Designing an antibody Fv against an HxlR family regulator

How does an antibody grip a surface where opposite charges sit side by side? This site on an HxlR family transcriptional regulator from Pontibacillus halophilus mixes acidic and basic helix residues with a largely uncharged stretch of strand and loop, so a side chain that attracts one neighbor may repel the next.

The target sequence: MDATLDVVGGKWNSAILCLLKERESLRTKEIEEAFPTLSRKVLSQCLKSLENKGVIHRKIETGATVKVTYRLSKYGRSLEEVLDTLCTWGQNHMNKE

The starting design: VH: QVQLVQSGAEVKKPGASVKVSCKASGYTFTDYDMNWVRQAPGQGLEWIGVIKPKISRSWLDQKFKDRVTITVDKSTSTAYMELSSLRSEDTAVYYCARDLDDYGMFDYWGQGTLVTVSS VL: EIVLTQSPATLSLSPGERATLSCRASESLNELGVNFLNWFQQKPGQPPKLLIHAASYLESGVPSRFSGSGSGTDFTLTISSLEPEDFAVYFCQQGSLESVTFGGGTKVEIK

Predicted structure:
């Protein structure tokens, strides 16, 4: 349980993982736009933590511009059923009157 | 073609406020962050802050947090920077700059707005 | 809080000479093999102009006599043979998700 909570625990970690589960890859700006109340500092901390745990991959491409994107790793996708349950329950909770 | 056109020069007294505008054209305004940078006469460049127009959310350098407000008007594709409680050391050219890659790639700059603070 | 230190503050050279401008960062700017450091040129009375992004990528329309190199904390802008229009102030700059920082600039002037 503690190891699972280290990965998916916390308000923003689970929310970011649910968003990445729905999309093949996301730019940093797209994650910011999905969570307008999330500070850039906290977003940076969450993304670094999830990357250090091996749950997401950061990809940096250079060319005419620099493009920074994130996606679930193979290890992160192994949590898909856990994320599906958490995301569904959390969405239903947020919609409850 | 991308263009950033700023409001004209301002002369202000200490303690007043100034609001500088930056009208964008030639691109989708909400797709790119807008930054504000100033330069005192004969000095280097100083970053003030940034706004993400799509969500109307701004972030400021700590130095300016109490005195600067950055806003946008999406309907006119215009960004604004307001600096209050002006001092003589606020005399500078104020620039808006578009961030192409979200990591400081300021590919287009406004022409600059001279703000002079004198008694 | 990333600090960028440029040297020299002033570089006095003649047209045709090679200019070498240094920028040192207080912490590494390398992320997964990409260096988040940009170079800008500024002429009197004009806004800055982006020359190089990601340490070494020349912007469209920038002459090939300009090149950027370096990695981690130590970066260099080189002008292989100075033209009259190259006498200007040059700034290095870092950008992160959290902040933007400029170096103090190097003025390249006619000897």
């Amino acid at each position: 349980m503690d190891a699972t909570l280290d990965v998916v625990g916390g308000k923003w970690n689970s929310a970011i993982l649910c968003l990445l589960k729905e999309r093949e890859s996301l730019r940093t700006k797209e994650i910011e736009e999905a969570f307008p109340t999330l500070s850039r500092k906290v977003l940076s901390q969450c993304l670094k933590s999830l990357e250090n745990k091996g749950v997401i991959h950061r990809k940096i491409e250079t060319g005419a511009t620099v493009k920074v994107t994130y996606r679930l790793s193979k290890y992160g996708r192994s949590l898909e059923e856990v994320l599906d349950t958490l995301c569904t329950w959390g969405q239903n909770h947020m919609n409850k009157e | 073609q991308v263009q950033l056109v700023q409001s004209g020069a301002e002369v202000k007294k200490p303690g007043a406020s100034v609001k500088v505008s930056c009208k964008a054209s030639g691109y989708t305004f909400t797709d790119y962050d807008m930054n504000w940078v100033r330069q005192a006469p004969g000095q280097g460049l100083e970053w003030i802050g940034v706004i993400k127009p799509k969500i109307s959310r701004s972030w400021l350098d700590q130095k300016f947090k109490d005195r600067v407000t950055i806003t946008v008007d999406k309907s006119t594709s215009t960004a604004y920077m307001e600096l209050s409680s002006l001092r003589s050391e606020d005399t500078a050219v104020y620039y808006c700059a578009r961030d192409l890659d979200d990591y400081g790639m300021f590919d287009y700059w406004g022409q600059g707005t001279l703000v002079t603070v004198s008694s | 809080e990333i600090v960028l230190t440029q040297s020299p503050a002033t570089l006095s050279l003649s047209p045709g000479e090679r200019a070498t401008l240094s920028c040192r960062a207080s912490e590494s700017l390398n992320e997964l093999g990409v260096n988040f450091l940009n170079w800008f040129q500024q002429k009197p009375g004009q806004p800055p102009k982006l020359l190089i992004h990601a340490a070494s990528y020349l912007e469209s329309g920038v002459p090939s006599r300009f090149s950027g190199s370096g990695s981690g904390t130590d970066f260099t802008l080189t002008i292989s043979s100075l033209e009259p229009e190259d006498f200007a102030v040059y700034f290095c700059q870092q950008g992160s998700l959290e902040s933007v920082t400029f170096g103090g600039g190097t003025k390249v002037e006619i000897k």

All structures and effects here come from comparing computed models, and none is measured. Numbering is sequential along each chain. Binder residues carry VH or VL, and unmarked residues are the target's.

1. VH K52 pairs with E32 near R40, and VL E98 rests against K41. Do VH K52R and VL E98D together gain affinity? Yes, predicted affinity improves, and this mutant becomes the working design. The arginine bridges E32 and E33 and hydrogen-bonds to the K29 backbone, while the aspartate touches R40. The wider network may help, though neither substitution is tested alone.

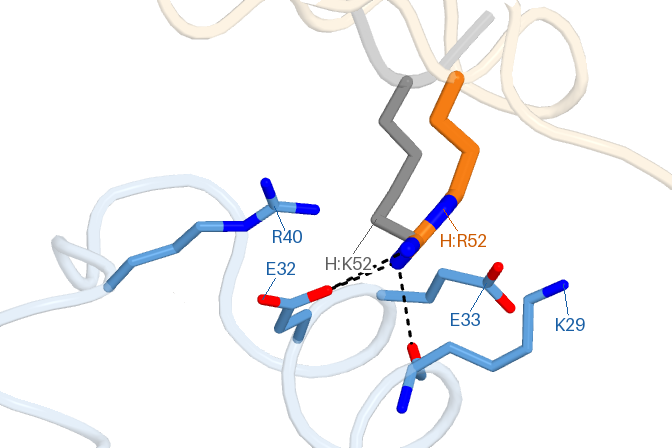
VH K52R beside K29, E32, E33 and R40, with the old side chain gray, the new one orange and target residues blue. Dashes in these pictures mark polar contacts in a single prediction; the discussion ignores those that don't recur across predictions.

2. VH W59 lies against R40. Does the VH W59D mutant bind less well than the working design? No, it is predicted to bind better, and it is carried forward. The aspartate keeps that contact and adds a hydrogen bond to the R40 backbone. A small acid probably suits this basic spot better than a bulky ring.

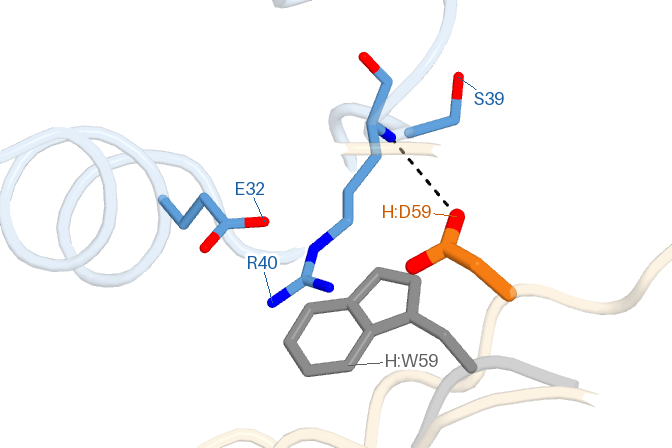
VH W59D with E32, S39 and R40.

3. VH D101 touches V66 and hydrogen-bonds to its backbone. Would we anticipate weaker binding from VH D101G? No, the model anticipates comparable binding, and the working design stands. Glycine makes no steady contact, suggesting that the aspartate contributes little overall.

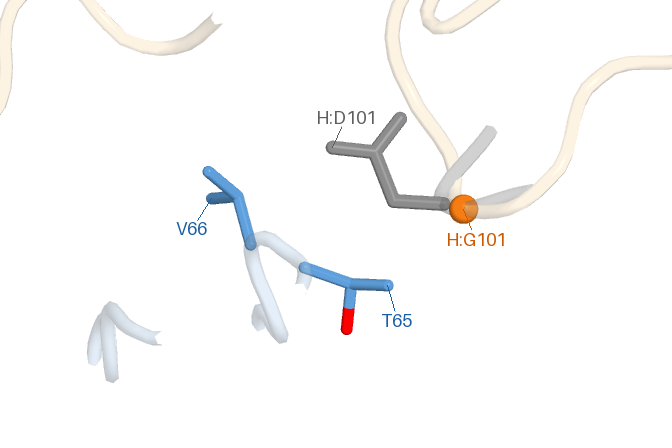
VH D101G with T65 and V66.

4. VH R57 binds E32 and the L38 backbone, VH D59 holds R40, and VL L32 covers R58 and I60. We need to match the working design, so do VH R57E, VH D59W and VL L32D clear that bar? No, the prediction falls far short. Both VH positions lose their polar bonds, a plausible cause. VL D32 pairs with R58 but also approaches acidic E51.

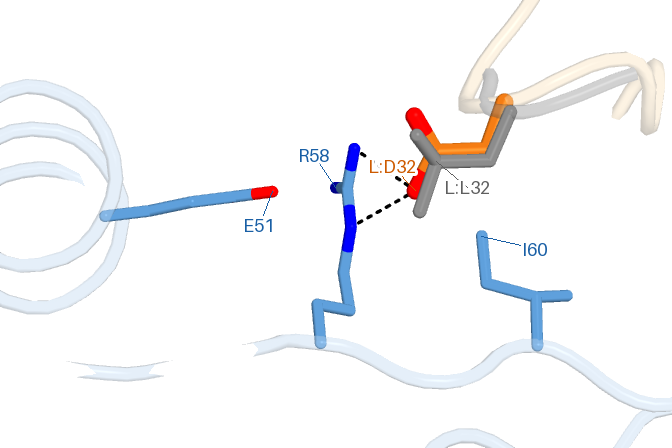
VL L32D with E51, R58 and I60.

5. VL V34 touches I60 and T62, while VL L97 nestles among T28, R40, L43 and S44. Do VL V34N and VL L97Q raise affinity? No, computed affinity drops sharply. The new amides hydrogen-bond to T62 and T28 respectively, but the leucine's broad packing disappears. The new bonds probably cannot repay the lost nonpolar contact.

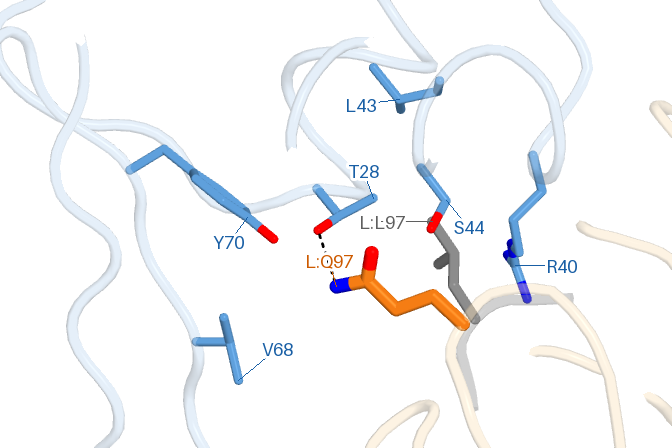
VL L97Q among T28, R40, L43, S44, V68 and Y70.

6. Return to VH R57, with its salt bridge to E32 and hydrogen bond to the L38 backbone. Does VH R57I alone bind less well? Yes, less well in the model. Isoleucine merely touches P36, and VH D59 loses its bond to the R40 backbone. The arginine's reach and polar tip evidently matter.

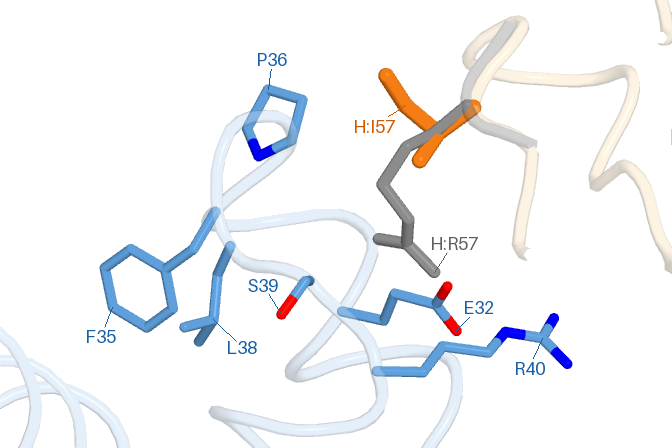
VH R57I with E32, P36, L38 and R40.

7. VH R52 pairs with E32 but sits near positive K29 and R40. VH L100 touches T65, and VL D98 touches R40 and K41. Should we anticipate weaker binding from VH R52N, VH L100K and VL D98E? No, better binding is predicted, giving a new working design. The asparagine hydrogen-bonds to E32 and E33, the other two keep their partners, and VH D33 gains a salt bridge to K29. Relief of repulsion is plausible, but the three share the credit.

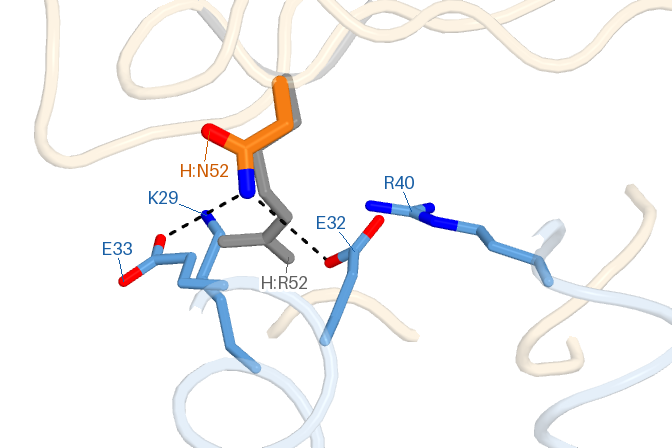
VH R52N with K29, E32, E33 and R40.

8. VH Y103 hydrogen-bonds to T28 and leans on V68, while VL E31 pairs with R58. Do VH Y103D and VL E31Q keep up with the working design? No, predicted binding falls short. The aspartate touches only V66, and the glutamine reduces a salt bridge to a hydrogen bond. Either loss could be responsible.

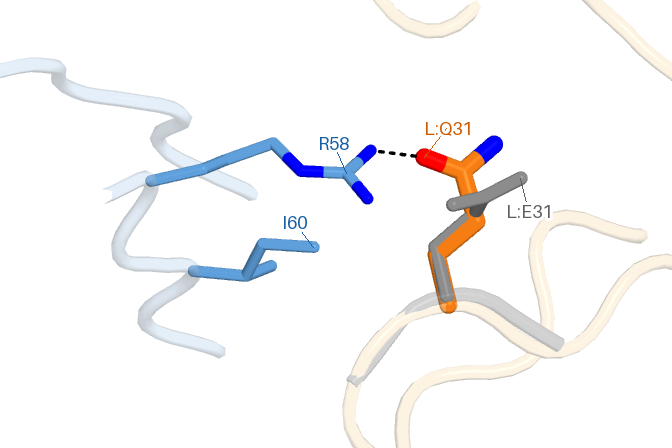
VL E31Q with R58 and I60.

9. VH D33 bridges K29 and R40, VH R57 holds E32 and L38, and VH Y103 spans T28 and V68. Is there affinity to gain from VH D33E, R57H and Y103V? No, modelled affinity falls steeply. The glutamate keeps R40 but loses K29 and nears E32, histidine only rests on E32, and valine shifts to V66. Losing several polar bonds at once probably explains it.

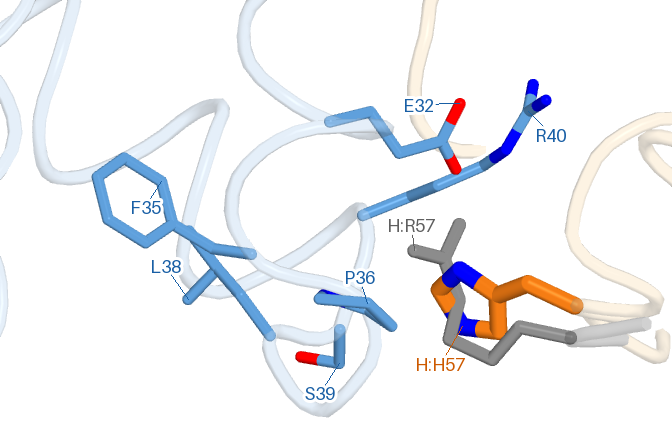
VH R57H with E32, P36, L38 and R40.

10. VH M105 touches T65, and VL L97 occupies its patch beside R40. Does a mutant with VH M105A and VL L97I bind less well? No, about as well by prediction, so the working design stays. Alanine loses T65, while isoleucine retains T28 and R40 and bonds to the R40 backbone. The methionine seems dispensable and the nonpolar exchange tolerable.

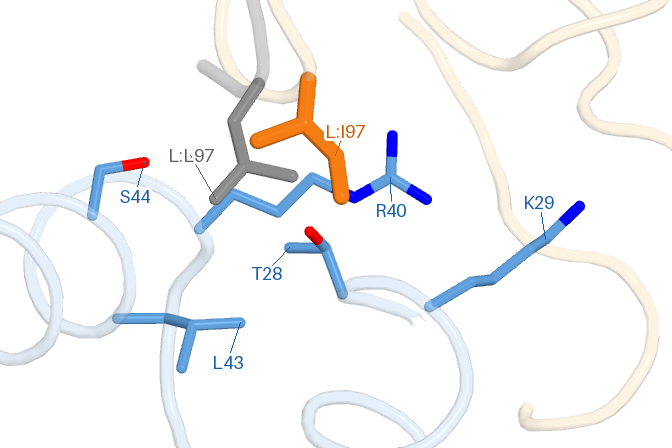
VL L97I among T28, K29, R40, L43 and S44.

11. VH D59 pairs with R40, VH Y103 touches T28 and V68, and VL Y57 hydrogen-bonds to T62. Would we anticipate a loss from VH D59E, VH Y103D and VL Y57R? Yes, much weaker binding is computed. The glutamate keeps the R40 backbone bond without the salt bridge, the aspartate hardly reaches the target, and the arginine turns to G63 and V66. Losing VH Y103 is again a suspect, though not isolated.

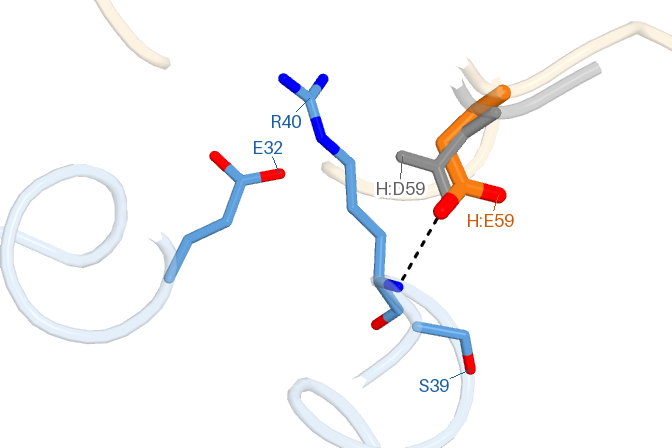
VH D59E with E32, S39 and R40.

12. VH K54 pairs with E33, VH D59 with R40, and VL F36 lies on I60 and V66. Can VH K54R, VH D59Y and VL F36W match the working design? No, they fall far short in the model. Arginine preserves the E33 bridge, and tryptophan trades I60 for V68. Tyrosine bonds to E32 but gives up both polar links to R40, a likely cost.

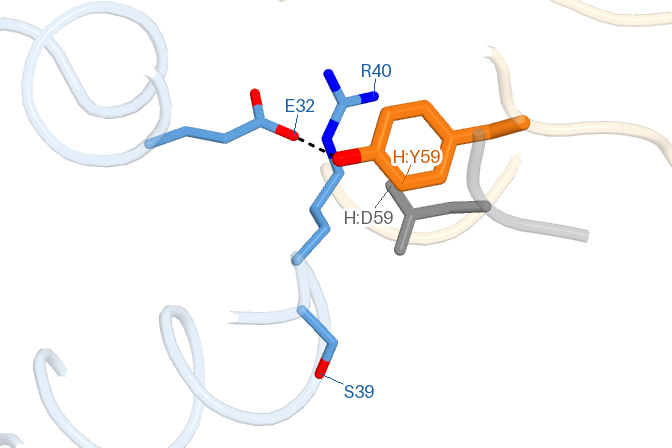
VH D59Y with E32, S39 and R40.

13. VH N52 bonds to E32 and E33, VH D59 to R40, and VL L32 covers R58 and I60. Do VH N52R, VH D59W and VL L32D improve affinity? No, they reduce predicted affinity. VH R52 and VL D32 form salt bridges, but each also meets a like charge. Tryptophan only lies against R40, and undoing the second mutant's gain probably contributes.

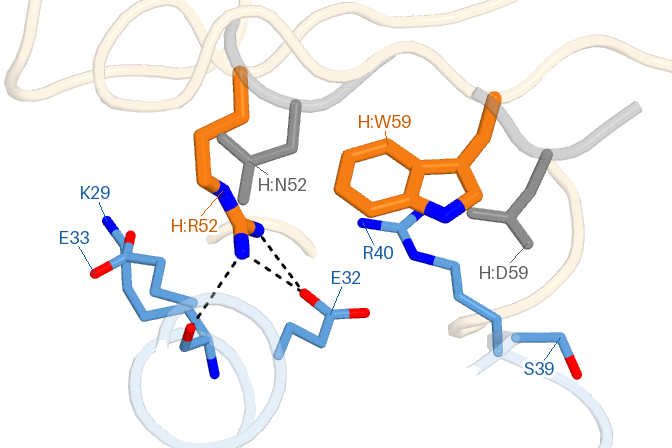
VH N52R and VH D59W with K29, E32, E33, S39 and R40.

14. VH R57 holds E32 and L38, VH D99 has no steady contact, and VL L32 touches R58 and I60. Do VH R57E, VH D99E and VL L32D weaken binding? Yes, greatly, the model predicts. VH E57 touches only P36, VH E99 remains out of contact, and VL D32 again sits between R58 and E51. Losing the arginine probably accounts for part of the drop.

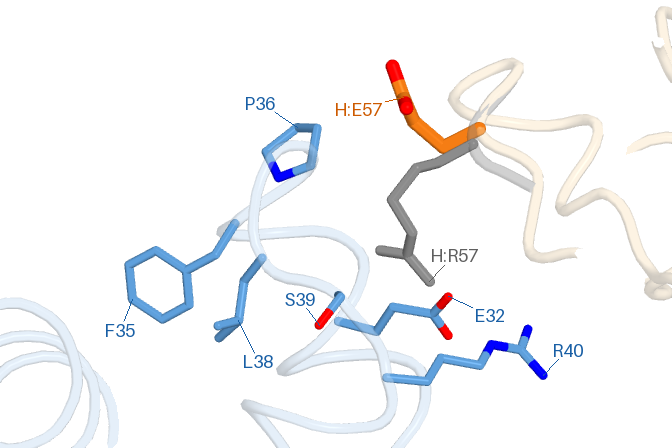
VH R57E with E32, P36, L38 and R40.

15. VH D101 still bonds to the V66 backbone. Would we anticipate weaker binding from VH D101G in this newer working design? No, predicted binding is again comparable, and the aspartate stays. Glycine only grazes T65 and V66, though new bonds from VH K100 to A64 and VH D102 to R27 may compensate.

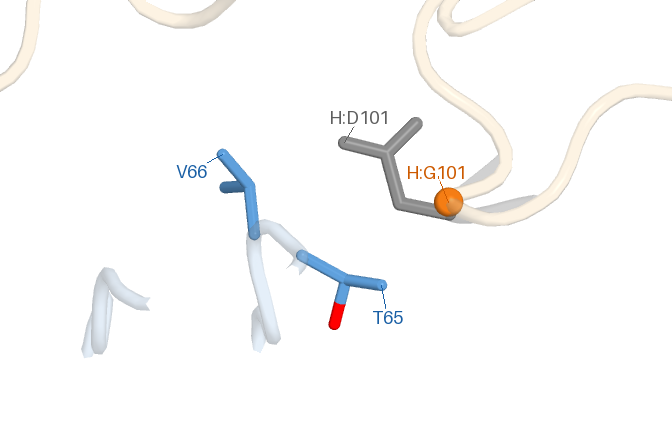
VH D101G beside T65 and V66.

16. VH D33 bridges K29 and R40, VL L32 covers R58 and I60, and VL Y57 bonds to T62. Do VH D33N, VL L32K and VL Y57M clear the bar? Yes, they roughly match the working design in the model, without replacing it. Asparagine loses both salt bridges and methionine loses T62, while lysine keeps the leucine's contacts and pairs with E51. Gains may offset losses, but the contacts do not settle this.

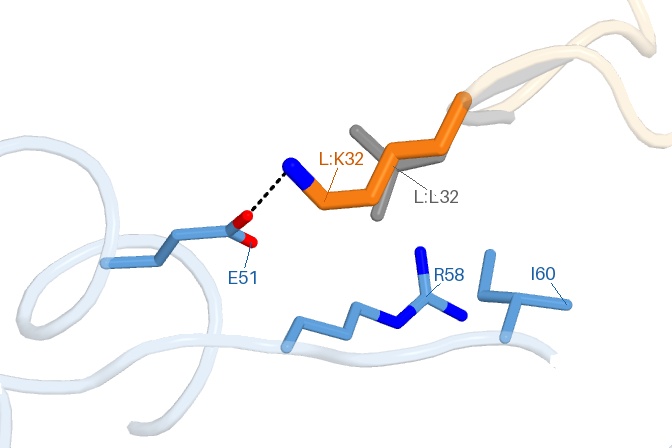
VL L32K with E51, R58 and I60.

The best design is the seventh mutant, which differs from the start by VH K52N, W59D and L100K. Its interface is modelled with confidence, and it is predicted to bind far better than the starting design.

Its sequence: VH: QVQLVQSGAEVKKPGASVKVSCKASGYTFTDYDMNWVRQAPGQGLEWIGVINPKISRSDLDQKFKDRVTITVDKSTSTAYMELSSLRSEDTAVYYCARDKDDYGMFDYWGQGTLVTVSS VL: EIVLTQSPATLSLSPGERATLSCRASESLNELGVNFLNWFQQKPGQPPKLLIHAASYLESGVPSRFSGSGSGTDFTLTISSLEPEDFAVYFCQQGSLESVTFGGGTKVEIK

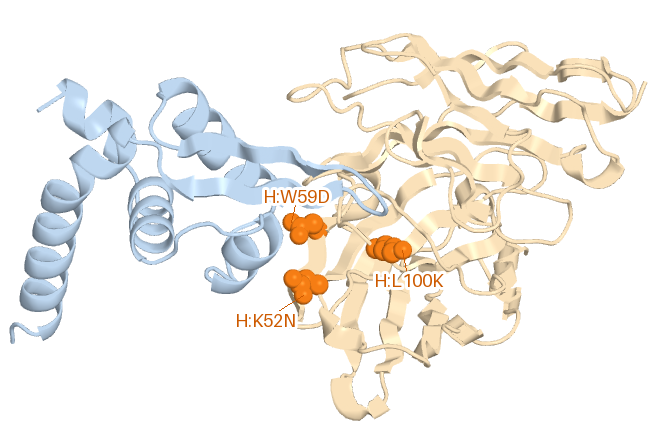
The final complex, with the target pale blue, the binder pale orange and side chains that differ from the start as orange spheres.

What does this target want? Most directly, the predictions favor aspartate at VH 59 against R40, and arginine at VH 57 reaching E32 and the L38 backbone. On evidence from combined substitutions, they also favor neutral asparagine at VH 52 among the mixed charges, tyrosine at VH 103 across T28 and V68, and leucine or isoleucine at VL 97. VH 101 and probably VH 105 tolerate small residues. The predictions discourage replacing VH R57, putting an aromatic ring at VH 59 and, less certainly, making VL 34 and VL 97 polar together or placing an acid at VL 32 near E51.